The target is an invasion associated locus B family protein from Thauera: MLKARAPRAIPLLLSLSLLLAPSMLRAQVAQGERFGDWVYECQALSGASKACALVQVHSFGEGDKRSVRFNISRPPQGGGVGMSVVVPLGIHLPNGIRGDVDGKNGFAMTPLTCVAQGCIATVPLDAGMIEALKAGRVLNLEFYGNAGRQQVKVAGSLKGITSGLRASGLD

The starting binder is a nanobody (VHH) of 116 residues: EVQLVESGGGLVQAGGSLRLSCAASGSTPSILARGWYRQAPGKQRVVVASIDSDGTTYYSNSVKGRFTISRDNAKNTVYLQMNSLKPEDTAVYYCWLFAPFGFPYWGQGTQVTVSS

A model of the two together, with the target as the first chain:
């Protein structure tokens, strides 16, 4: 005659699995989600992949017909966080494209190429520049048109930049 | 991830020709532009040629009339036809592509050497 003891099932670990749920509920940033004056935007790649950036489009000029696009993302090939801009065609590249935060923390952008959509320039964003963006109010961009005779200044907004960078994994 | 594979470099005598190719593979973006940079020994990397999504081309002054950029979208490939080569064209040639929002993707480069 075999006497088996009944198994004691105490589900002590059920409350522990509930404590892990907050980490697993972290949502991805949605396409089109706004962070103040910045938007998380994605464009399709081939094969169902996406390229995404934290984006601001700033309109200027007569009738707001011209614009600058600011993109903040991680370059696919090293280098941490970077900014690219798309500025209108017809700028004078030898005078350069420069930016700053609130009139401080100036940087020169590196021109890459001009395409039908505009001229493209980039700059790496080191940790110091990321902190300057988070602490600042205005992201200024300066370039020249009319064969270098017309200075153009664009005052981009940094409203929402801290939450946008954090949610996008760019800080 | 995008991968860029360059080919067609090598040694050629002055006055000769080479054709560079750059095939893009993997999850390629909607391409705004693609093209070629070069870096000569001890020099900075400079633009050679580019072609945008509309087929508009750009050439640096040093190569206009000698080099032709073209593409085959079905093969996801960009080409650089280099004619009338000069010793000053000696460099590592890098292909690149530029996607919306992002920084450019770069190839590893192919050596072009033009002997006199």
């Amino acid at each position: 005659m075999l006497k088996a003891r009944a198994p004691r099932a105490i589900p002590l670990l059920l409350s522990l699995s509930l404590l892990l749920a907050p980490s697993m509920l972290r949502a991805q940033v949605a396409q089109g989600e706004r962070f103040g004056d910045w938007v998380y935007e994605c464009q399709a790649l081939s094969g169902a992949s996406k390229a995404c950036a934290l984006v601001q489009v700033h309109s200027f000029g007569e009738g707001d017909k011209r614009s600058v696009r600011f993109n903040i993302s991680r370059p696919p090939q090293g280098g941490g966080v970077g900014m690219s801009v798309v500025v209108p065609l017809g700028i004078h590249l030898p005078n350069g494209i420069r930016g700053d935060v609130d009139g401080k923390n100036g940087f020169a952008m590196t021109p890459l190429t001009c395409v039908a959509q505009g001229c493209i320039a980039t700059v790496p964003l080191d940790a110091g520049m990321i902190e300057a963006l988070k602490a600042g109010r205005v992201l200024n961009l300066e370039f020249y048109g009319n064969a270098g005779r017309q200075q153009v200044k664009v005052a981009g907004s940094l409203k929402g930049i801290t939450s946008g960078l954090r949610a996008s994994g760019l800080d | 991830e995008v991968q860029l594979v360059e080919s067609g470099g090598g040694l050629v005598q002055a006055g000769g020709s080479l054709r560079l190719s750059c095939a893009a593979s993997g999850s390629t973006p909607s391409i705004l532009a693609r093209g070629w940079y070069r870096q000569a020994p001890g020099k900075q990397r400079v633009v050679v040629a580019s072609i945008d999504s509309d087929g508009t081309t750009y050439y640096s002054n040093s190569v206009k009339g000698r080099f032709t950029i073209s593409r085959d979208n079905a093969k996801n490939t960009v080409y650089l036809q280099m004619n009338s080569l000069k010793p000053e064209d000696t460099a590592v040639y890098y292909c690149w592509l530029f996607a919306p929002f992002g920084f450019p993707y770069w190839g590893q480069g192919t050596q072009v050497t033009v002997s006199s």

The site spans several target strands and nearby loops, mixing nonpolar residues such as L45, P75, L112 and I120 with polar ones such as Q43, N71 and T113. The nanobody meets it mainly through CDR3, helped by CDR1, CDR2 and the framework. Numbering is sequential along each chain, with no antibody scheme.

All structures and binding changes are computed by a predictive model, not measured in the lab. Each step makes replacements in the baseline, the best binder so far.

Q: What does F103Q do in CDR3?

A: It is predicted to be tolerated, with no clear gain, so the baseline stays. Binder F103 rests against target P75, G82, M83 and T122. Glutamine keeps P75 and G82 and adds a hydrogen bond to the G82 backbone. That bond and small adjustments elsewhere may offset the lost packing, suggesting that the ring is dispensable.

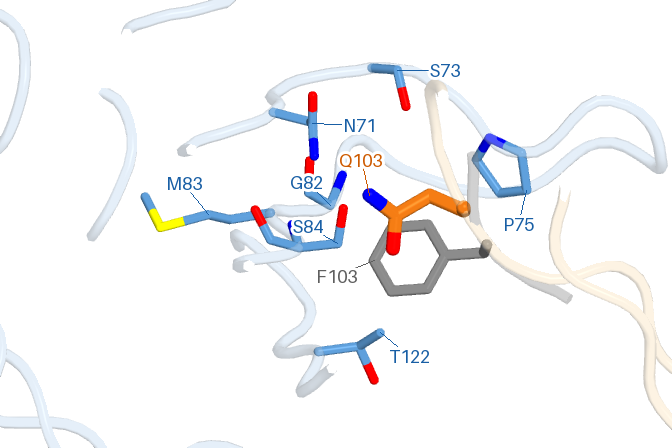
F103Q, with the old side chain gray and the new one orange, beside target residues in blue, including P75, G82, M83 and T122. Here and below, any dashes link polar atoms that lie close in one sampled model; the text goes by what most predictions agree on, which may be fewer bonds.

Q: How does F103Y fare at the same position?

A: It is inferior by the score and is dropped. Tyrosine adds only a hydroxyl, which may be hard to accommodate where the ring meets target P75 and M83. The model cannot place this variant reliably, so the cause is uncertain.

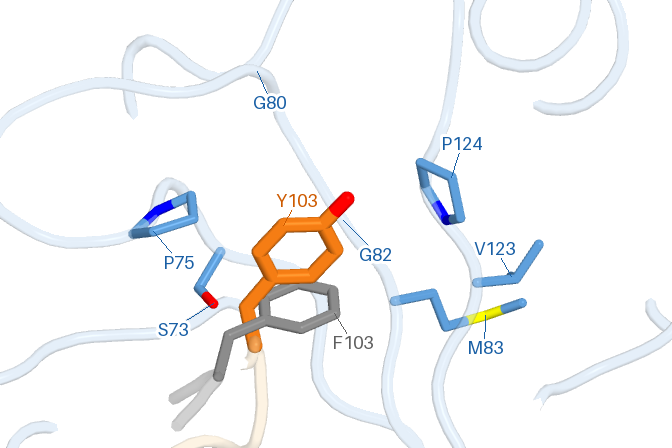
F103Y near target S73, P75, G82 and M83.

Q: What follows from W96L, at the base of CDR3?

A: The predicted effect is positive, and L96 enters the baseline. Binder W96 lies against target T113, whereas the smaller leucine has no consistent partner on the target. The contacts do not explain this gain.

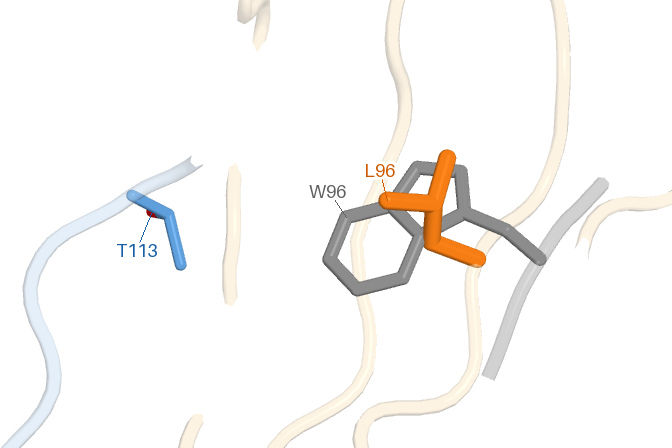
W96L beside target T113.

Q: What happens with F101V, in the middle of CDR3?

A: It is predicted to diminish binding and is not kept. Binder F101 covers target E41 to Q43, A51 to A53, V55 and N71, and its backbone hydrogen bonds to N71 and S84. Valine reaches only Q43, C52 and A53, while binder F98 loses target L112 and T113. In this version of the loop, the smaller side chain seems to leave the patch underfilled.

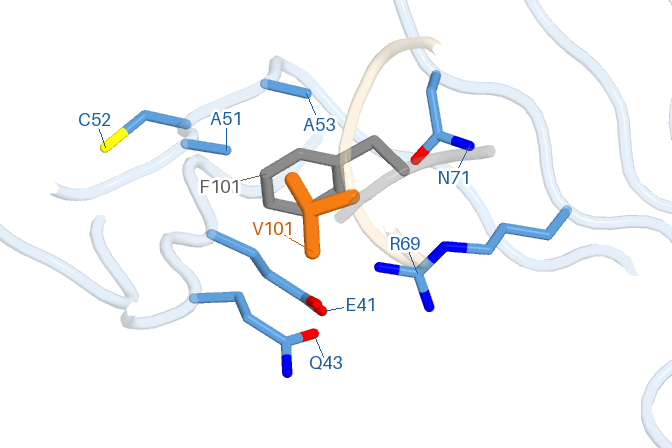
F101V among target E41, Q43, C52, A53 and N71.

Q: What is the effect of A99L in CDR3?

A: It is predicted to be advantageous and joins W96L in the baseline. Binder A99 has no stable contact with the target, but leucine reaches target L45 and P76. The longer side chain probably helps by covering nonpolar surface beyond alanine's reach.

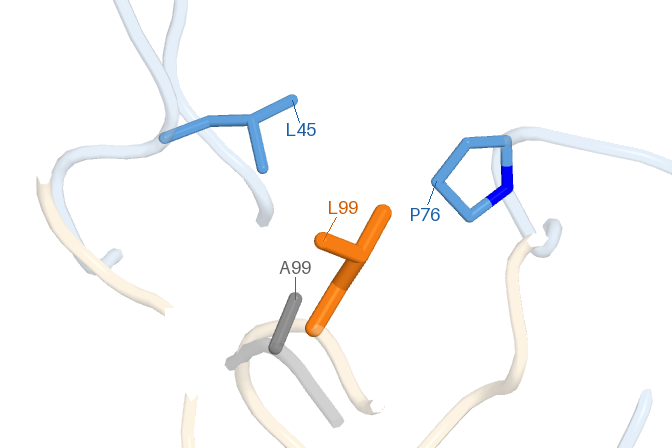
A99L with target L45 and P76.

Q: How does the CDR3 pair F98M/F103V compare?

A: It is superior by the score, and both replacements carry forward. At binder position 98, flexible methionine keeps target L112 and exchanges T113 for the more hydrophobic I120, plausibly a closer chemical match. Binder V103 retains only target P75 from the broad patch under the former ring. This step cannot show which replacement supplies the gain.

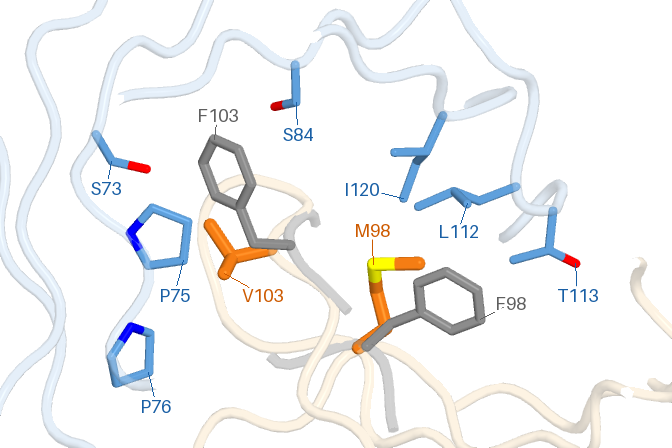
F98M/F103V near target P75, S84, L112, T113 and I120.

Q: What does S30M/S50E do across CDR1 and CDR2?

A: It is predicted to be very damaging, and the baseline stands. Binder S30 hydrogen bonds to the backbone of target A44, and binder S50 to target T113. Longer side chains could disrupt these short links, and glutamate also brings a charge. With no dependable model of the new complex, neither replacement can be singled out.

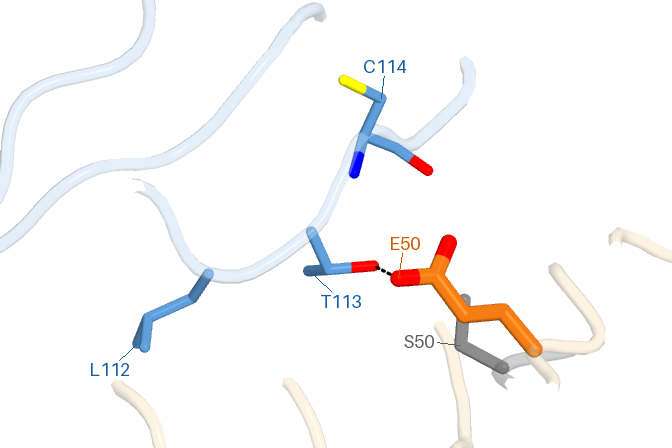
S50E beside target L112, T113 and C114.

Q: What does F101V do now that the binder carries M98, L99 and V103?

A: The predicted effect is strongly negative, so F101 stays. In the baseline, its ring still spreads across the target strands around Q43, A53 and V55. Losing that coverage is a plausible cost in this loop too, although the variant's position on the target is too uncertain to tell.

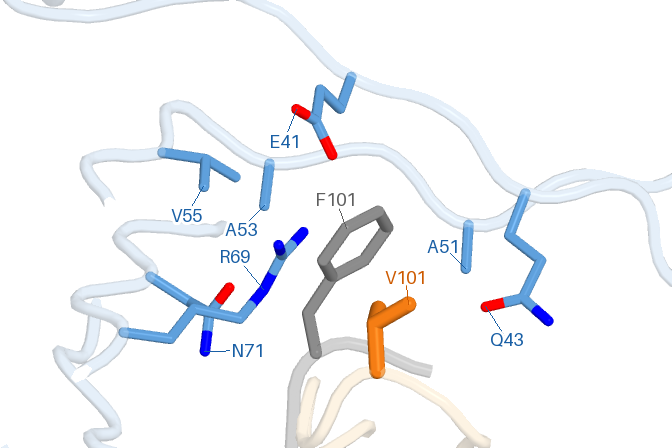
F101V near target Q43, A51, A53, V55 and N71.

Q: What comes of S27K/P104T, in CDR1 and CDR3?

A: The pair is far inferior by the score and is discarded. Binder S27 sits against target S46, and binder P104 against target L112, but their replacements only graze these partners. The nanobody also shifts, losing contacts with target A51, P76 and Q77. Proline's rigidity may help shape CDR3, though the lysine could also be responsible.

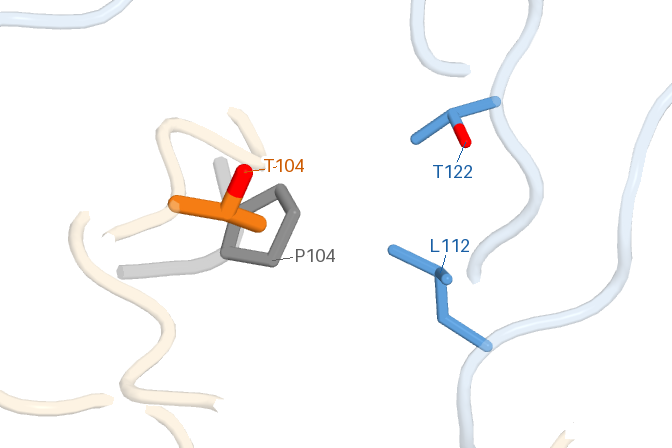
P104T with target L112 and T122.

Q: How does S50Y/P104Y/Y105S, in CDR2 and CDR3, turn out?

A: It is predicted to diminish binding sharply and is not adopted. In the baseline, binder S50 hydrogen bonds to target T113, binder P104 meets target L112, and binder Y105 lies along target P76 and Q77. The new tyrosines may crowd the interface while serine removes packing, but no trustworthy arrangement emerges to check this against.

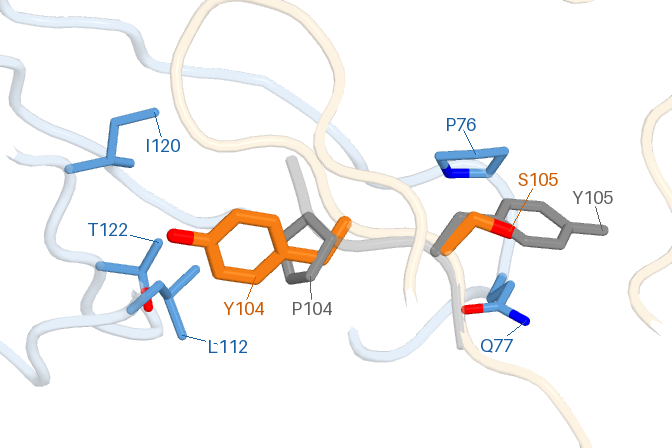
P104Y/Y105S, with the variant overlaid on the earlier design's pose, near target P76, Q77, L112 and T122.

Q: What about M98F/Y105R, both in CDR3?

A: The predicted effect is large and negative, leaving the baseline unchanged. Binder M98 contacts target L112 and I120, and binder Y105 contacts target P76 and Q77. The variant cannot be placed with confidence. Earlier baselines accommodate F98, so suspicion falls on exchanging the Y105 ring for a charged chain, but that replacement is not tested alone.

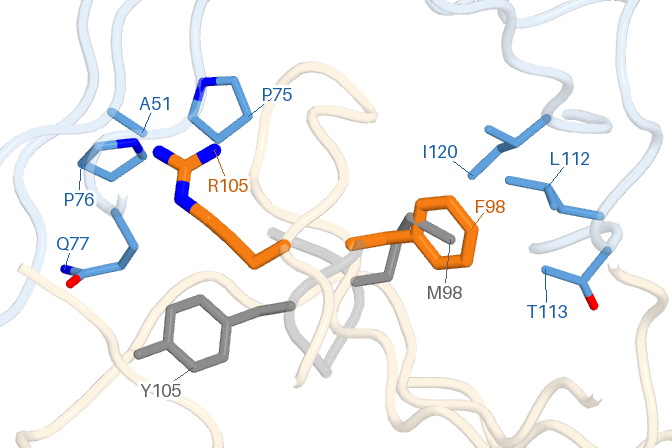
M98F/Y105R near target P76, Q77, L112 and I120.

Q: What happens when L96W restores the starting residue?

A: The design is inferior by the score, and L96 remains. Tryptophan reaches target L112 and T113, but the nanobody moves. Binder Y37 loses its hydrogen bond to the target L112 backbone, and binder S50 loses its bond to target T113. In this setting, the added contacts apparently fail to repay those losses.

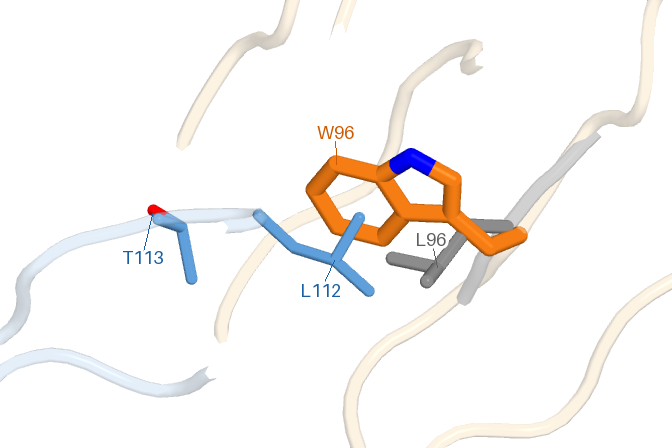
L96W beside target L112 and T113, with the old binder overlaid on the new pose.

Q: What does the CDR3 combination L96W/M98Y/F101V do?

A: It is predicted to boost binding greatly and becomes the baseline. The nanobody settles into a shifted position, with its W96 against target L112 and T113. Binder Y98 preserves methionine's contacts with target L112 and I120 and adds hydrogen bonds to target N71 and S84. A ring tipped with a hydroxyl suits this boundary between nonpolar and polar surface.

Binder V101 covers less than phenylalanine, keeping target E41 to Q43 and A51, but its backbone now bonds to Q43 and R69. The backbones of binder L4 and S30 gain bonds to target Q77 and Q43, respectively, while binder D52 lets go of target V115 and A116. Since L96W and F101V are each unfavorable alone, the replacements appear to depend on one another. M98Y is never tested alone and cannot take sole credit.

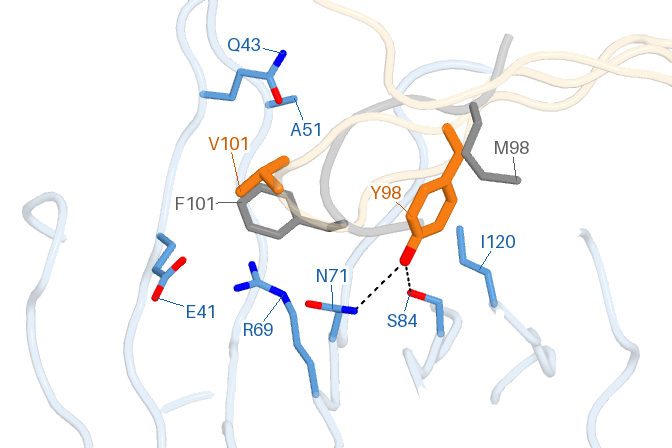
M98Y/F101V among target Q43, R69, N71, S84 and I120.

Q: How does P29I/L32P in CDR1 fare?

A: It is predicted to be highly damaging and is set aside. Binder I29 still meets target L45, as proline does, but binder P32 loses leucine's contact with target V115. The hydrogen bonds from binder S30 to target Q43, and from binder Y98 to target N71 and S84, also disappear. Moving a proline may reshape CDR1 and disturb neighboring CDR3, though the individual effects are unresolved.

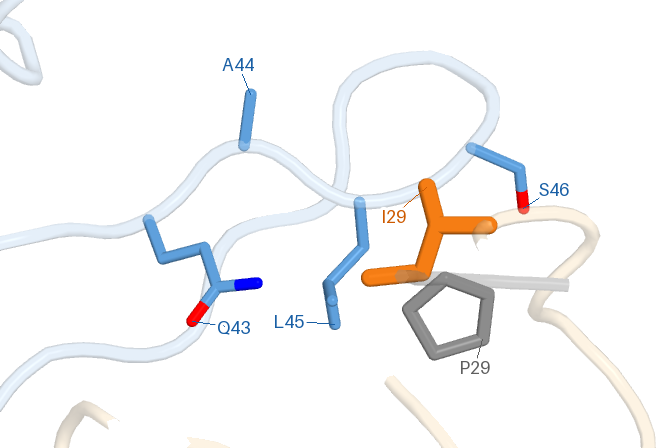
P29I near target Q43, A44, L45 and S46.

Q: What is the effect of V101M in CDR3?

A: It is far inferior by the score, so V101 is retained. Methionine touches target E41, Q43, A51 and R69, but the backbone hydrogen bonds seen with valine are gone. So are those from binder L4, S30 and Y98 to target Q77, Q43 and N71, respectively. This arrangement seems to need a compact residue at 101, even though earlier baselines prefer phenylalanine.

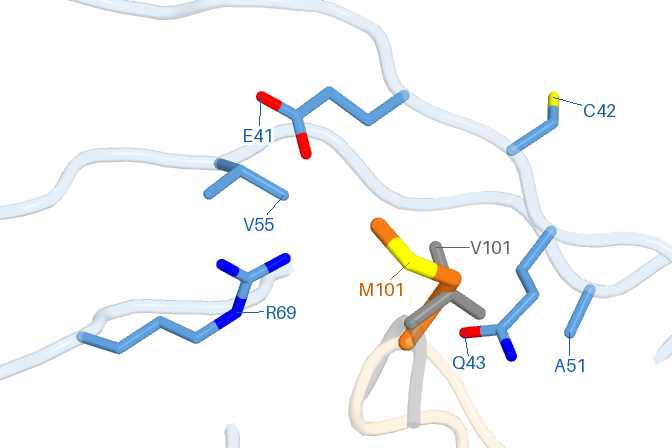
V101M among target E41, Q43, A51 and R69.

The best design overall comes from the L96W/M98Y/F101V step. It differs from the start by F98Y/A99L/F101V/F103V, is far superior to it by the score, and has a confidently predicted interface.

Its sequence is: EVQLVESGGGLVQAGGSLRLSCAASGSTPSILARGWYRQAPGKQRVVVASIDSDGTTYYSNSVKGRFTISRDNAKNTVYLQMNSLKPEDTAVYYCWLYLPVGVPYWGQGTQVTVSS

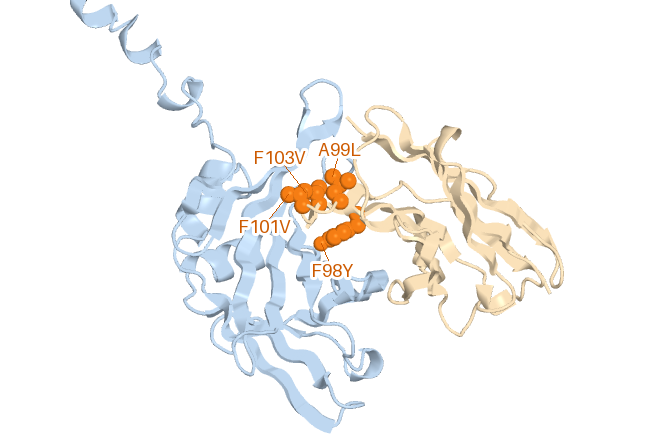
The whole final complex, with the target pale blue, the binder pale orange and the side chains that differ from the start as orange spheres.

For this target, the predictions favor a CDR3 that combines nonpolar packing with well-placed hydrogen bonds. Binder W96, Y98 and V101 are favored as a set: a large ring on target L112 and T113, a hydroxyl-bearing ring linking target L112 and I120 with N71 and S84, and a compact residue whose backbone reaches target Q43 and R69. Leucine is preferred to alanine at binder position 99, and position 103 needs no aromatic ring. Around this core, the favored binder keeps L32 against target V115, a small polar S50 at target T113, and P104 and Y105 along the target loop at P75 and P76.

The predictions disfavor tyrosine at binder position 103 in the starting design, methionine at 101 in the final one, and introducing W96 or V101 without the rest of their set. They also argue against enlarging binder S50, replacing P104 or Y105, or moving the CDR1 proline, although that evidence comes only from combined replacements.